# Nanobody variants against a bacterial DUF433 domain-containing protein

Our starting design is a nanobody that sits across helices and loops of its target, a bacterial DUF433 domain-containing protein. All three binding loops make contact, and CDR3 and the framework also reach the target's N-terminal stretch. Every structure and outcome here comes from computation rather than experiment.

The target: MPARLLYNGSNEDPMPHWQPAAYKEYQWIVADPQLLGGKLAIRGTRLAVSLILECLAGGMTLDDIDQSFDCDFPRQALPEVLKVASEFTDSFHVAA

The starting binder: QLQLVETGGGLVKPGGSLRLSCVVSGFTIRKLFMAWVRQAPGKELEWVSTIFGVSGRTYYEDSVRGRFTISTDNAKNTLYLQMSSLKPEDTAVYYCARAGFSGDEPTLSYDPWGQGTQVTVSS

Folding the sequences together gives this model.
Amino acid sequence: MPARLLYNGSNEDPMPHWQPAAYKEYQWIVADPQLLGGKLAIRGTRLAVSLILECLAGGMTLDDIDQSFDCDFPRQALPEVLKVASEFTDSFHVAA
Amino acid sequence: QLQLVETGGGLVKPGGSLRLSCVVSGFTIRKLFMAWVRQAPGKELEWVSTIFGVSGRTYYEDSVRGRFTISTDNAKNTLYLQMSSLKPEDTAVYYCARAGFSGDEPTLSYDPWGQGTQVTVSS
């Protein structure tokens, strides 16, 4: 049986206080070029907002999400995940 | 009981194609990250590809990108790897496994594993 492998880039960075830039006034949504190439992400994680939305659209519960990822999803972020998605869809307009 | 059964390996000439299958029983793969990994003789285990069945997101090791395609059939609870443009360096035992995911990349935390299927690309 193949050995179980954990990919872990855990060599500590000497910049421990870096924080990604908040997106607008959100407490849980960040947008920083140094994180996921600037995609909207959830503070304290490397999880993209779009990935969480895909999980929910696929019928996953929050327990399913916790079991599927190797990091904790901060559940208090969920209202802001939905709010930021609403903001983006509200600004979309189909051109004639 | 949890079981992952890989099939579809064999002997193929360089440039050839194979389709690997992994039939999973005892758990449902749709809400999980599922992966193909491989091990050549005397080499360390190498991650090949991962898929998230809920979204269809796929991830590939650089050396196989554009040649291999990972997919699932959630109704059959089955994972596939379509391999094309095969090279001698693809020779290995291929395993399917449940994988982890952290950040924007799959992790190599694999439990459970299949028994593997041999792929041999002979010059």

Numbering runs sequentially along each chain, not by an antibody scheme. Mutations are always in the binder, and each variant is built on and compared with the incumbent, the best design so far.

1. We begin in CDR3 with S to I at position 102, E to D at position 105 and Y to D at position 110. S102 grazes target D70, Y110 grazes target R4 and L5, and E105 has no lasting contact. Predicted binding is reduced. No reliable pose emerges, and we cannot single out a responsible mutation.

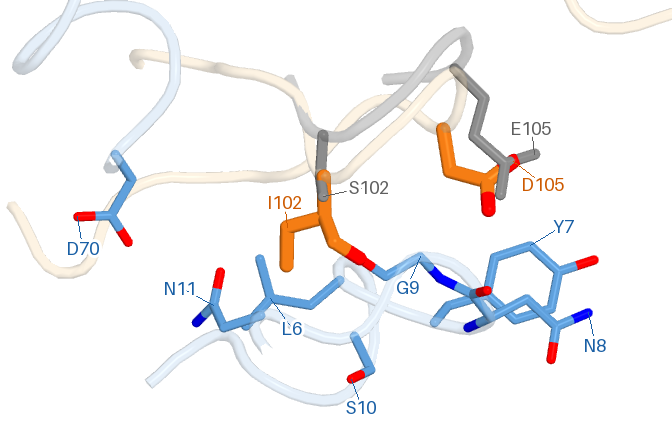
S to I at position 102 and E to D at position 105 (old gray, new orange), with target L6 to N11 and D70 in blue. Here and below, any dashes link polar atoms that lie close in one sampled model; some don't hold up in repeat predictions, and the text doesn't count them.

2. Next come K to T at position 31, T to N at position 107 and Y to D at position 110. K31, in CDR1, lies against target M60, salt-bridges target D64 and hydrogen-bonds through its backbone to target S68. T107 hydrogen-bonds to target D70, while Y110 is peripheral. The combination is predicted to be neutral and is set aside. The D64 contact and bonds to D70 disappear, but in a shifted pose binder D104 gains a salt bridge to target K39, perhaps compensating.

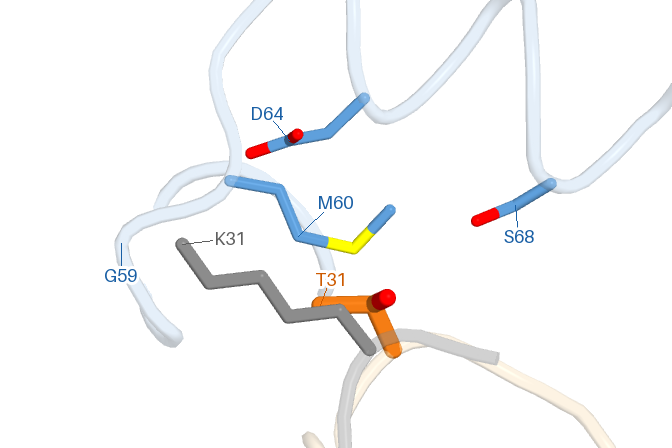
K to T at position 31, with target M60, D64 and S68.

3. Take S to D at position 102, where serine just brushes target D70. Predicted affinity increases, and this variant becomes the incumbent. The aspartate lightly touches target R46, D70 and C71. Attraction to the positive R46 may help, although no salt bridge appears.

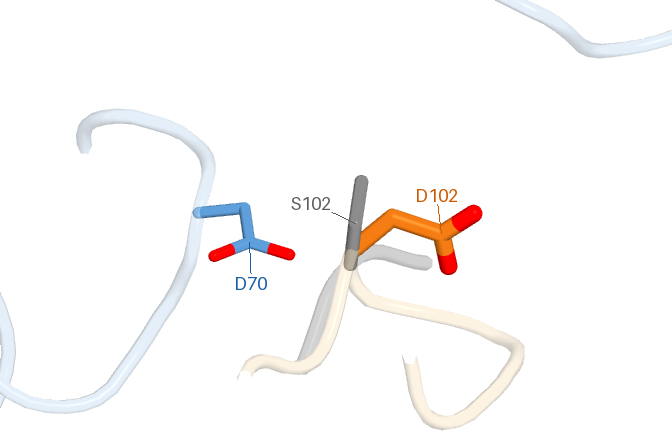
S to D at position 102, with target D70.

4. Now consider K to N at position 31, replacing the lysine paired with target D64. This variant is inferior by the score. Asparagine retains target M60 and S68 but misses D64, a loss that probably counts here because nothing is gained in return.

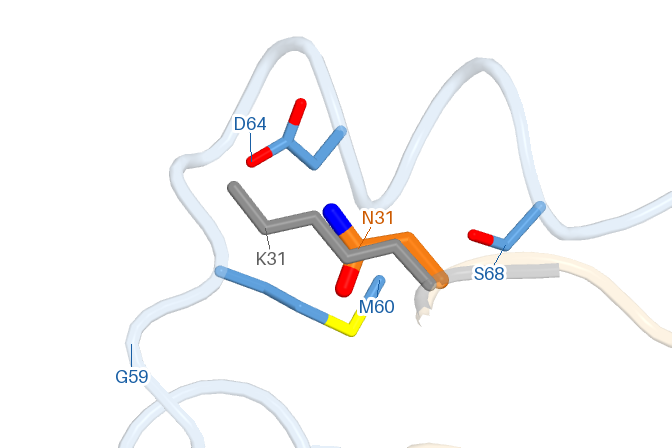
K to N at position 31, with target M60, D64 and S68.

5. The same salt-bridging lysine changes again, K to I at position 31. Predicted binding is essentially unchanged, so lysine stays. Isoleucine cannot pair charges, but it rests against target M60, D64 and Q67 in a shifted pose. That packing may offset the missing bridge.

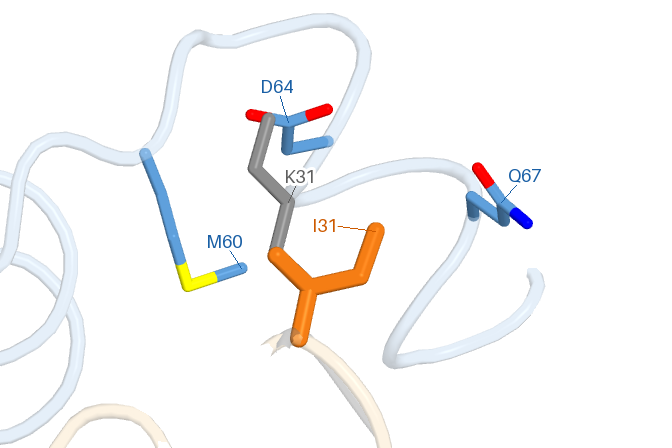
K to I at position 31, old binder overlaid on the new pose, with target M60, D64 and Q67.

6. In CDR3 we have F to H at position 101. The phenylalanine ring meets target L51 and F69, while its backbone bonds to target D70. The mutation is expected to reduce affinity. Histidine keeps F69 and bonds to the backbone of target S68, but loses L51 and D70 as the binder moves. A polar ring plausibly suits this hydrophobic patch less well.

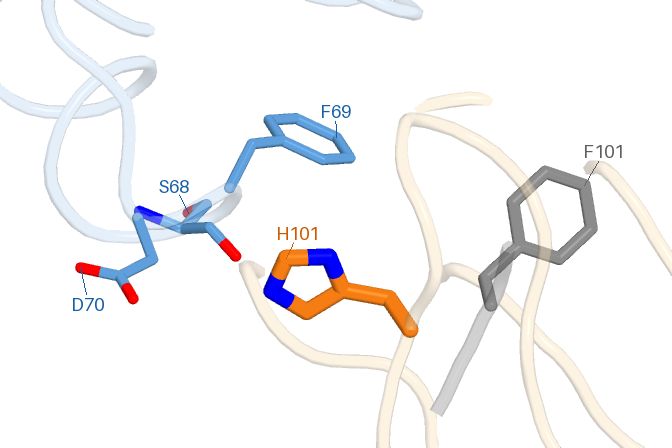
F to H at position 101, old binder overlaid on the new pose, with target S68, F69 and D70.

7. R to W at position 98 replaces a CDR3 arginine that hydrogen-bonds to the backbone of target Q67. Predicted affinity decreases sharply. The binder cannot be placed with confidence; presumably a bulky, rigid ring cannot reproduce arginine's flexible reach.

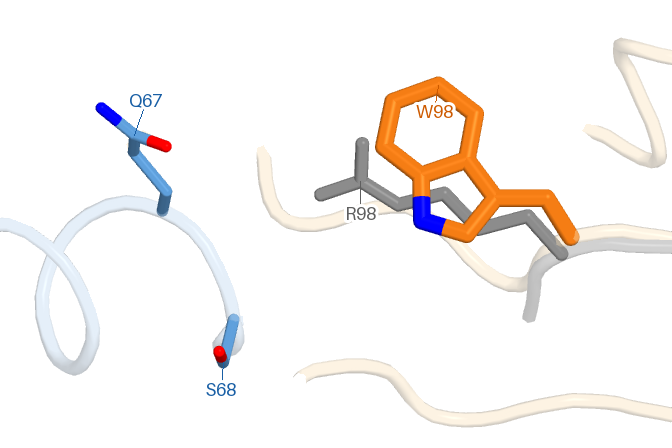
R to W at position 98, overlaid on the earlier pose, with target Q67 and S68.

8. We return to the ring against target L51 and F69, with F to V at position 101. Predicted binding is greatly improved, giving a new incumbent. Valine touches only F69, and the backbone bonds to target D70 go. The binder resettles, bringing its L32, F33 and F52 against target S68, L51 and E54, respectively. A smaller side chain that remains nonpolar seems to let the other loops fit more closely.

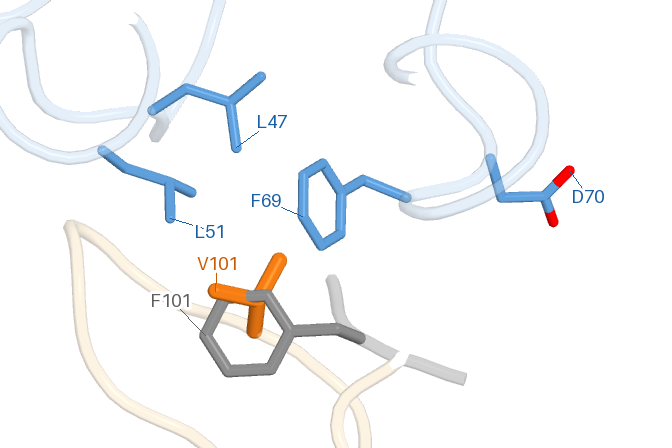
F to V at position 101, with target L47, L51, F69 and D70.

9. S to I at position 109 alters a CDR3 residue with no regular target partner. It is predicted to be strongly deleterious. Isoleucine contacts target L6 and makes a backbone bond to target R4, but the pose moves. Binder F52 leaves target E54 and F69, and binder G103 loses its backbone bond to target A48. The new N-terminal contacts apparently come at the main site's expense.

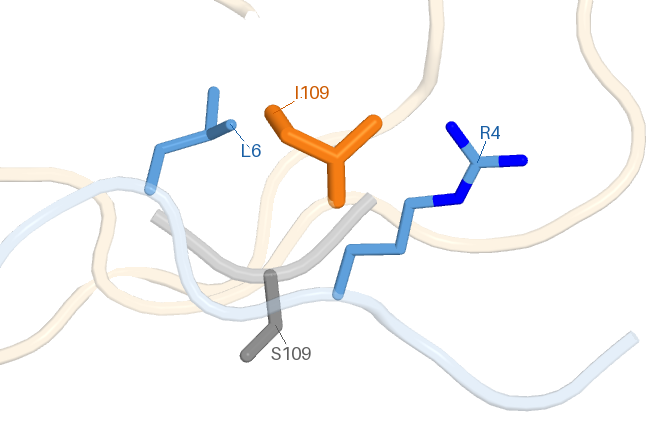
S to I at position 109, old binder overlaid on the new pose, with target R4 and L6.

10. In CDR1, R to K at position 30 changes a hydrogen-bond donor to the backbone of target G58. Predicted affinity holds about level, and the incumbent stands. Lysine only skims G58, but in the adjusted pose binder R98 bonds to the backbone of target Q67, possibly balancing the loss.

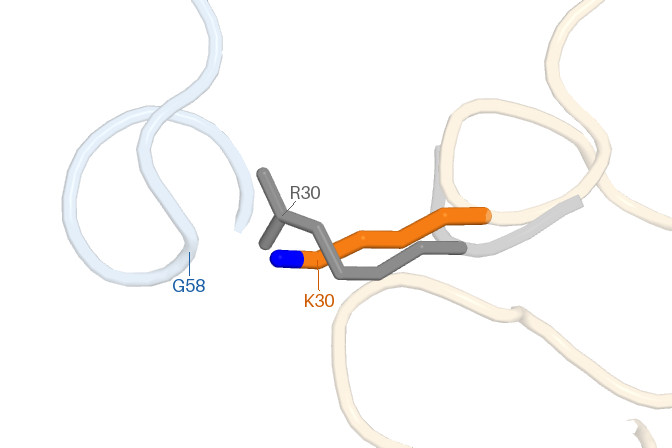
R to K at position 30, with target G58.

11. Next is R to A at position 98, whose arginine, in the incumbent, bonds to the backbone of target S68. The variant is far inferior by the score and has no dependable pose. Since both large and small replacements fare badly, arginine's own reach and charged tip probably matter.

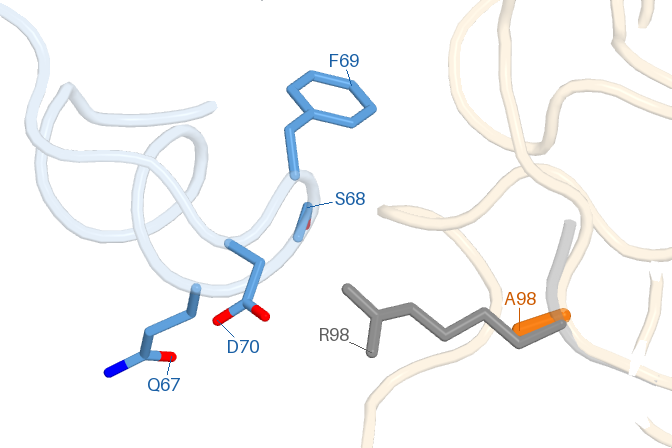
R to A at position 98, overlaid on the earlier pose, with target Q67 to D70.

12. In CDR2, V to I at position 54 enlarges a side chain resting on target M60. This is predicted to be neutral, and valine remains. Isoleucine adds target G58, but binder S55 and D104 lose hydrogen bonds to target E54 and S50, so the changes may cancel.

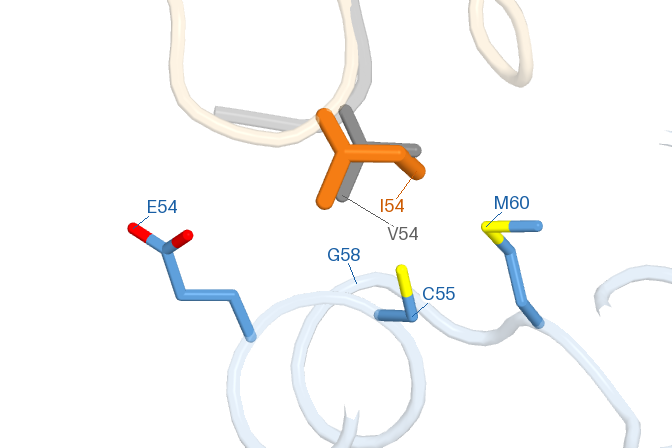
V to I at position 54, with target E54, C55, G58 and M60.

13. This variant combines F to H at position 33, T to V at position 107 and Y to F at position 110. F33, in CDR1, lies against target L51 and F69; the others now lack steady contacts. Predicted binding is greatly reduced, and the pose is uncertain. Added polarity at the hydrophobic patch is a reasonable suspect, but that mutation is not isolated.

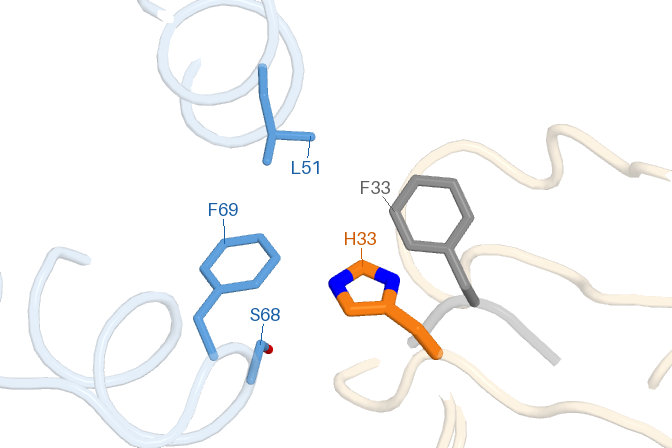
F to H at position 33, with target L51, S68 and F69.

14. Y to L at position 110 removes a CDR3 ring that has no consistent hold on the target. Predicted binding is about unchanged, and tyrosine stays. Leucine finds no partner either, which may explain the indifference despite a shift in pose.

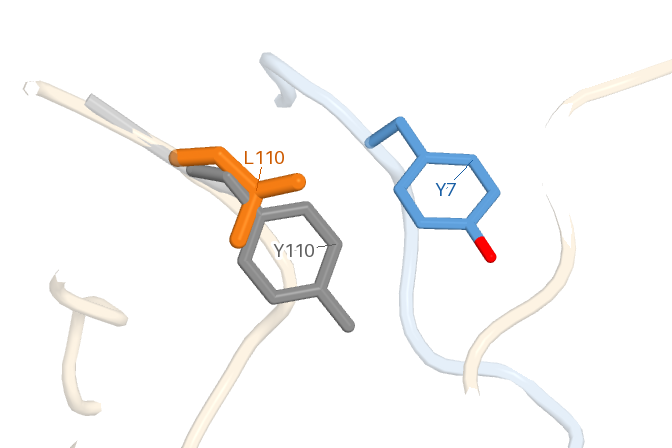
Y to L at position 110, old binder overlaid on the new pose, with target Y7.

15. At the same unengaged tyrosine, we now see Y to D at position 110 alone. Predicted affinity decreases steeply. Aspartate also lacks a partner, while binder F52 and D104 lose target F69 and L51. The effect may be indirect, but the contacts do not explain its size, and variant 2 tolerates this mutation in another setting.

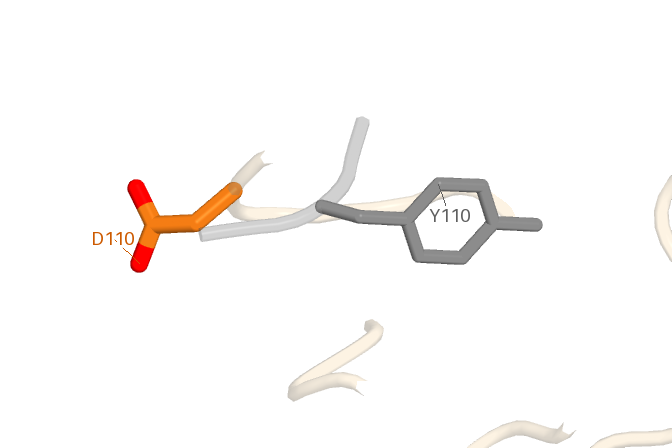
Y to D at position 110, old binder overlaid on the new pose, with no target residue near enough to draw.

16. Here we have L to F at position 32, G to S at position 103 and D to K at position 104. L32 touches target S68, and G103 bonds backbone to backbone with target R46 and A48. D104 salt-bridges target K39, hydrogen-bonds to target S50 and touches target L51. The set is expected to reduce affinity substantially. In a shifted pose, F32 adds target Q67, S103 loses the A48 bond, and K104 merely brushes target G44 and R46. Charge reversal beside K39 and lost glycine flexibility could both contribute.

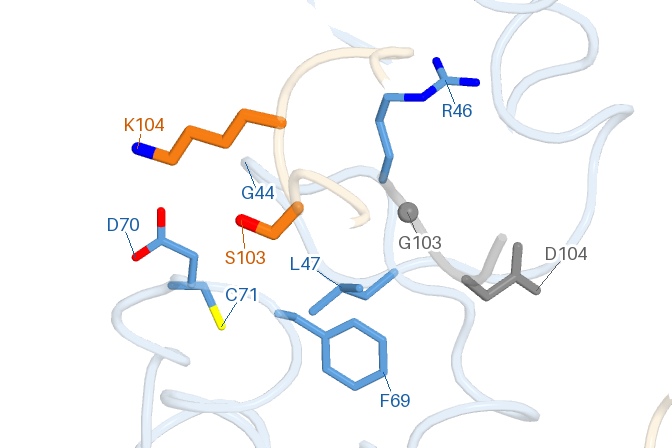
G to S at position 103 and D to K at position 104, old binder overlaid on the new pose, with target G44, R46, L47 and C71.

17. K to Q at position 31 revisits the lysine bridging to target D64. The mutation is predicted to be neutral and is not kept. Glutamine preserves the contacts with target M60 and S68 and hydrogen-bonds to D64, apparently an adequate substitute for the charge pair.

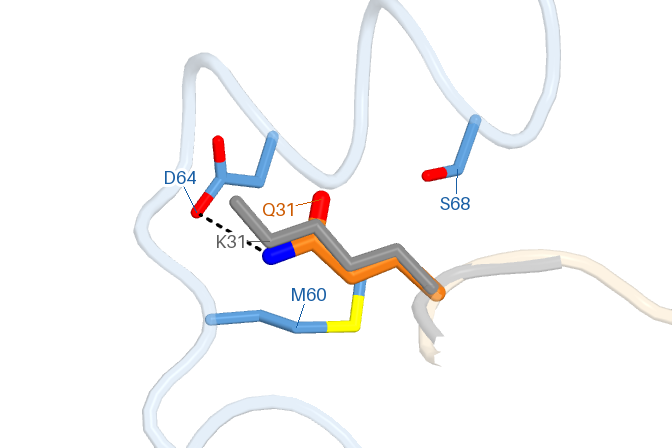
K to Q at position 31, with target M60, D64 and S68.

18. Now take I to V at position 29, K to N at position 31 and T to I at position 58. K31 meets target M60, D64 and S68, whereas I29 in CDR1 and T58 in CDR2 have no stable contacts. The variant is superior by the score and becomes the incumbent. N31 loses D64, and neither V29 nor I58 engages the target, so the contacts leave the gain unexplained. Asparagine alone is unfavorable in variant 4, suggesting that its companions or the changed background matter.

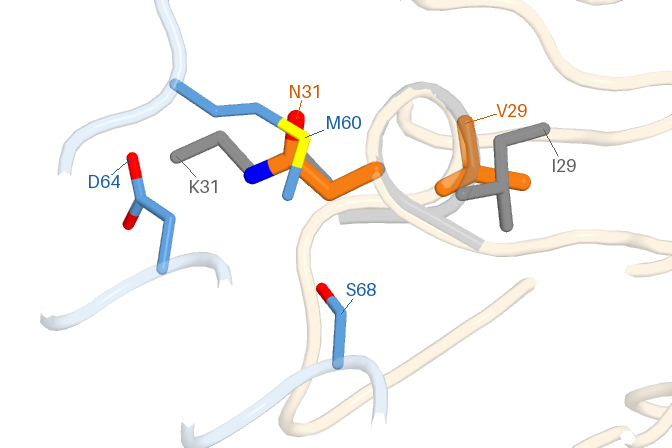
K to N at position 31 and I to V at position 29, with target M60, D64 and S68.

That incumbent is our best design, far superior to the start by the score, with a confidently predicted interface. It carries the new residues V29, N31, I58, V101 and D102.

Its sequence: QLQLVETGGGLVKPGGSLRLSCVVSGFTVRNLFMAWVRQAPGKELEWVSTIFGVSGRIYYEDSVRGRFTISTDNAKNTLYLQMSSLKPEDTAVYYCARAGVDGDEPTLSYDPWGQGTQVTVSS

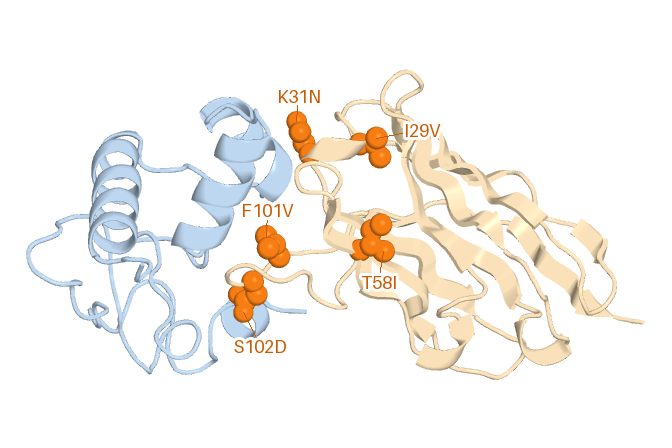
The final complex, target pale blue and binder pale orange, with side chains that differ from the start as orange spheres.

So what does this target want? The predictions favor nonpolar cover for target L51 and F69, supplied by binder F33 and a compact V101, with binder F52 and V54 against target C55 and M60. They favor acidic binder residues at 102 and 104, facing target R46 and K39, around a glycine whose backbone pairs with target R46 and A48. Binder R98 donates a hydrogen bond to the target backbone, while binder S55 and R57 offer a hydroxyl and a positive charge to target E54. Binder position 31 consistently meets target M60 and S68 but need not be charged.

In the binder, the predictions argue against replacing R98, or placing histidine at 101, isoleucine at 109 or aspartate alone at 110. Less certainly, because those mutations come in groups, they also discourage disturbing F33, G103 and D104.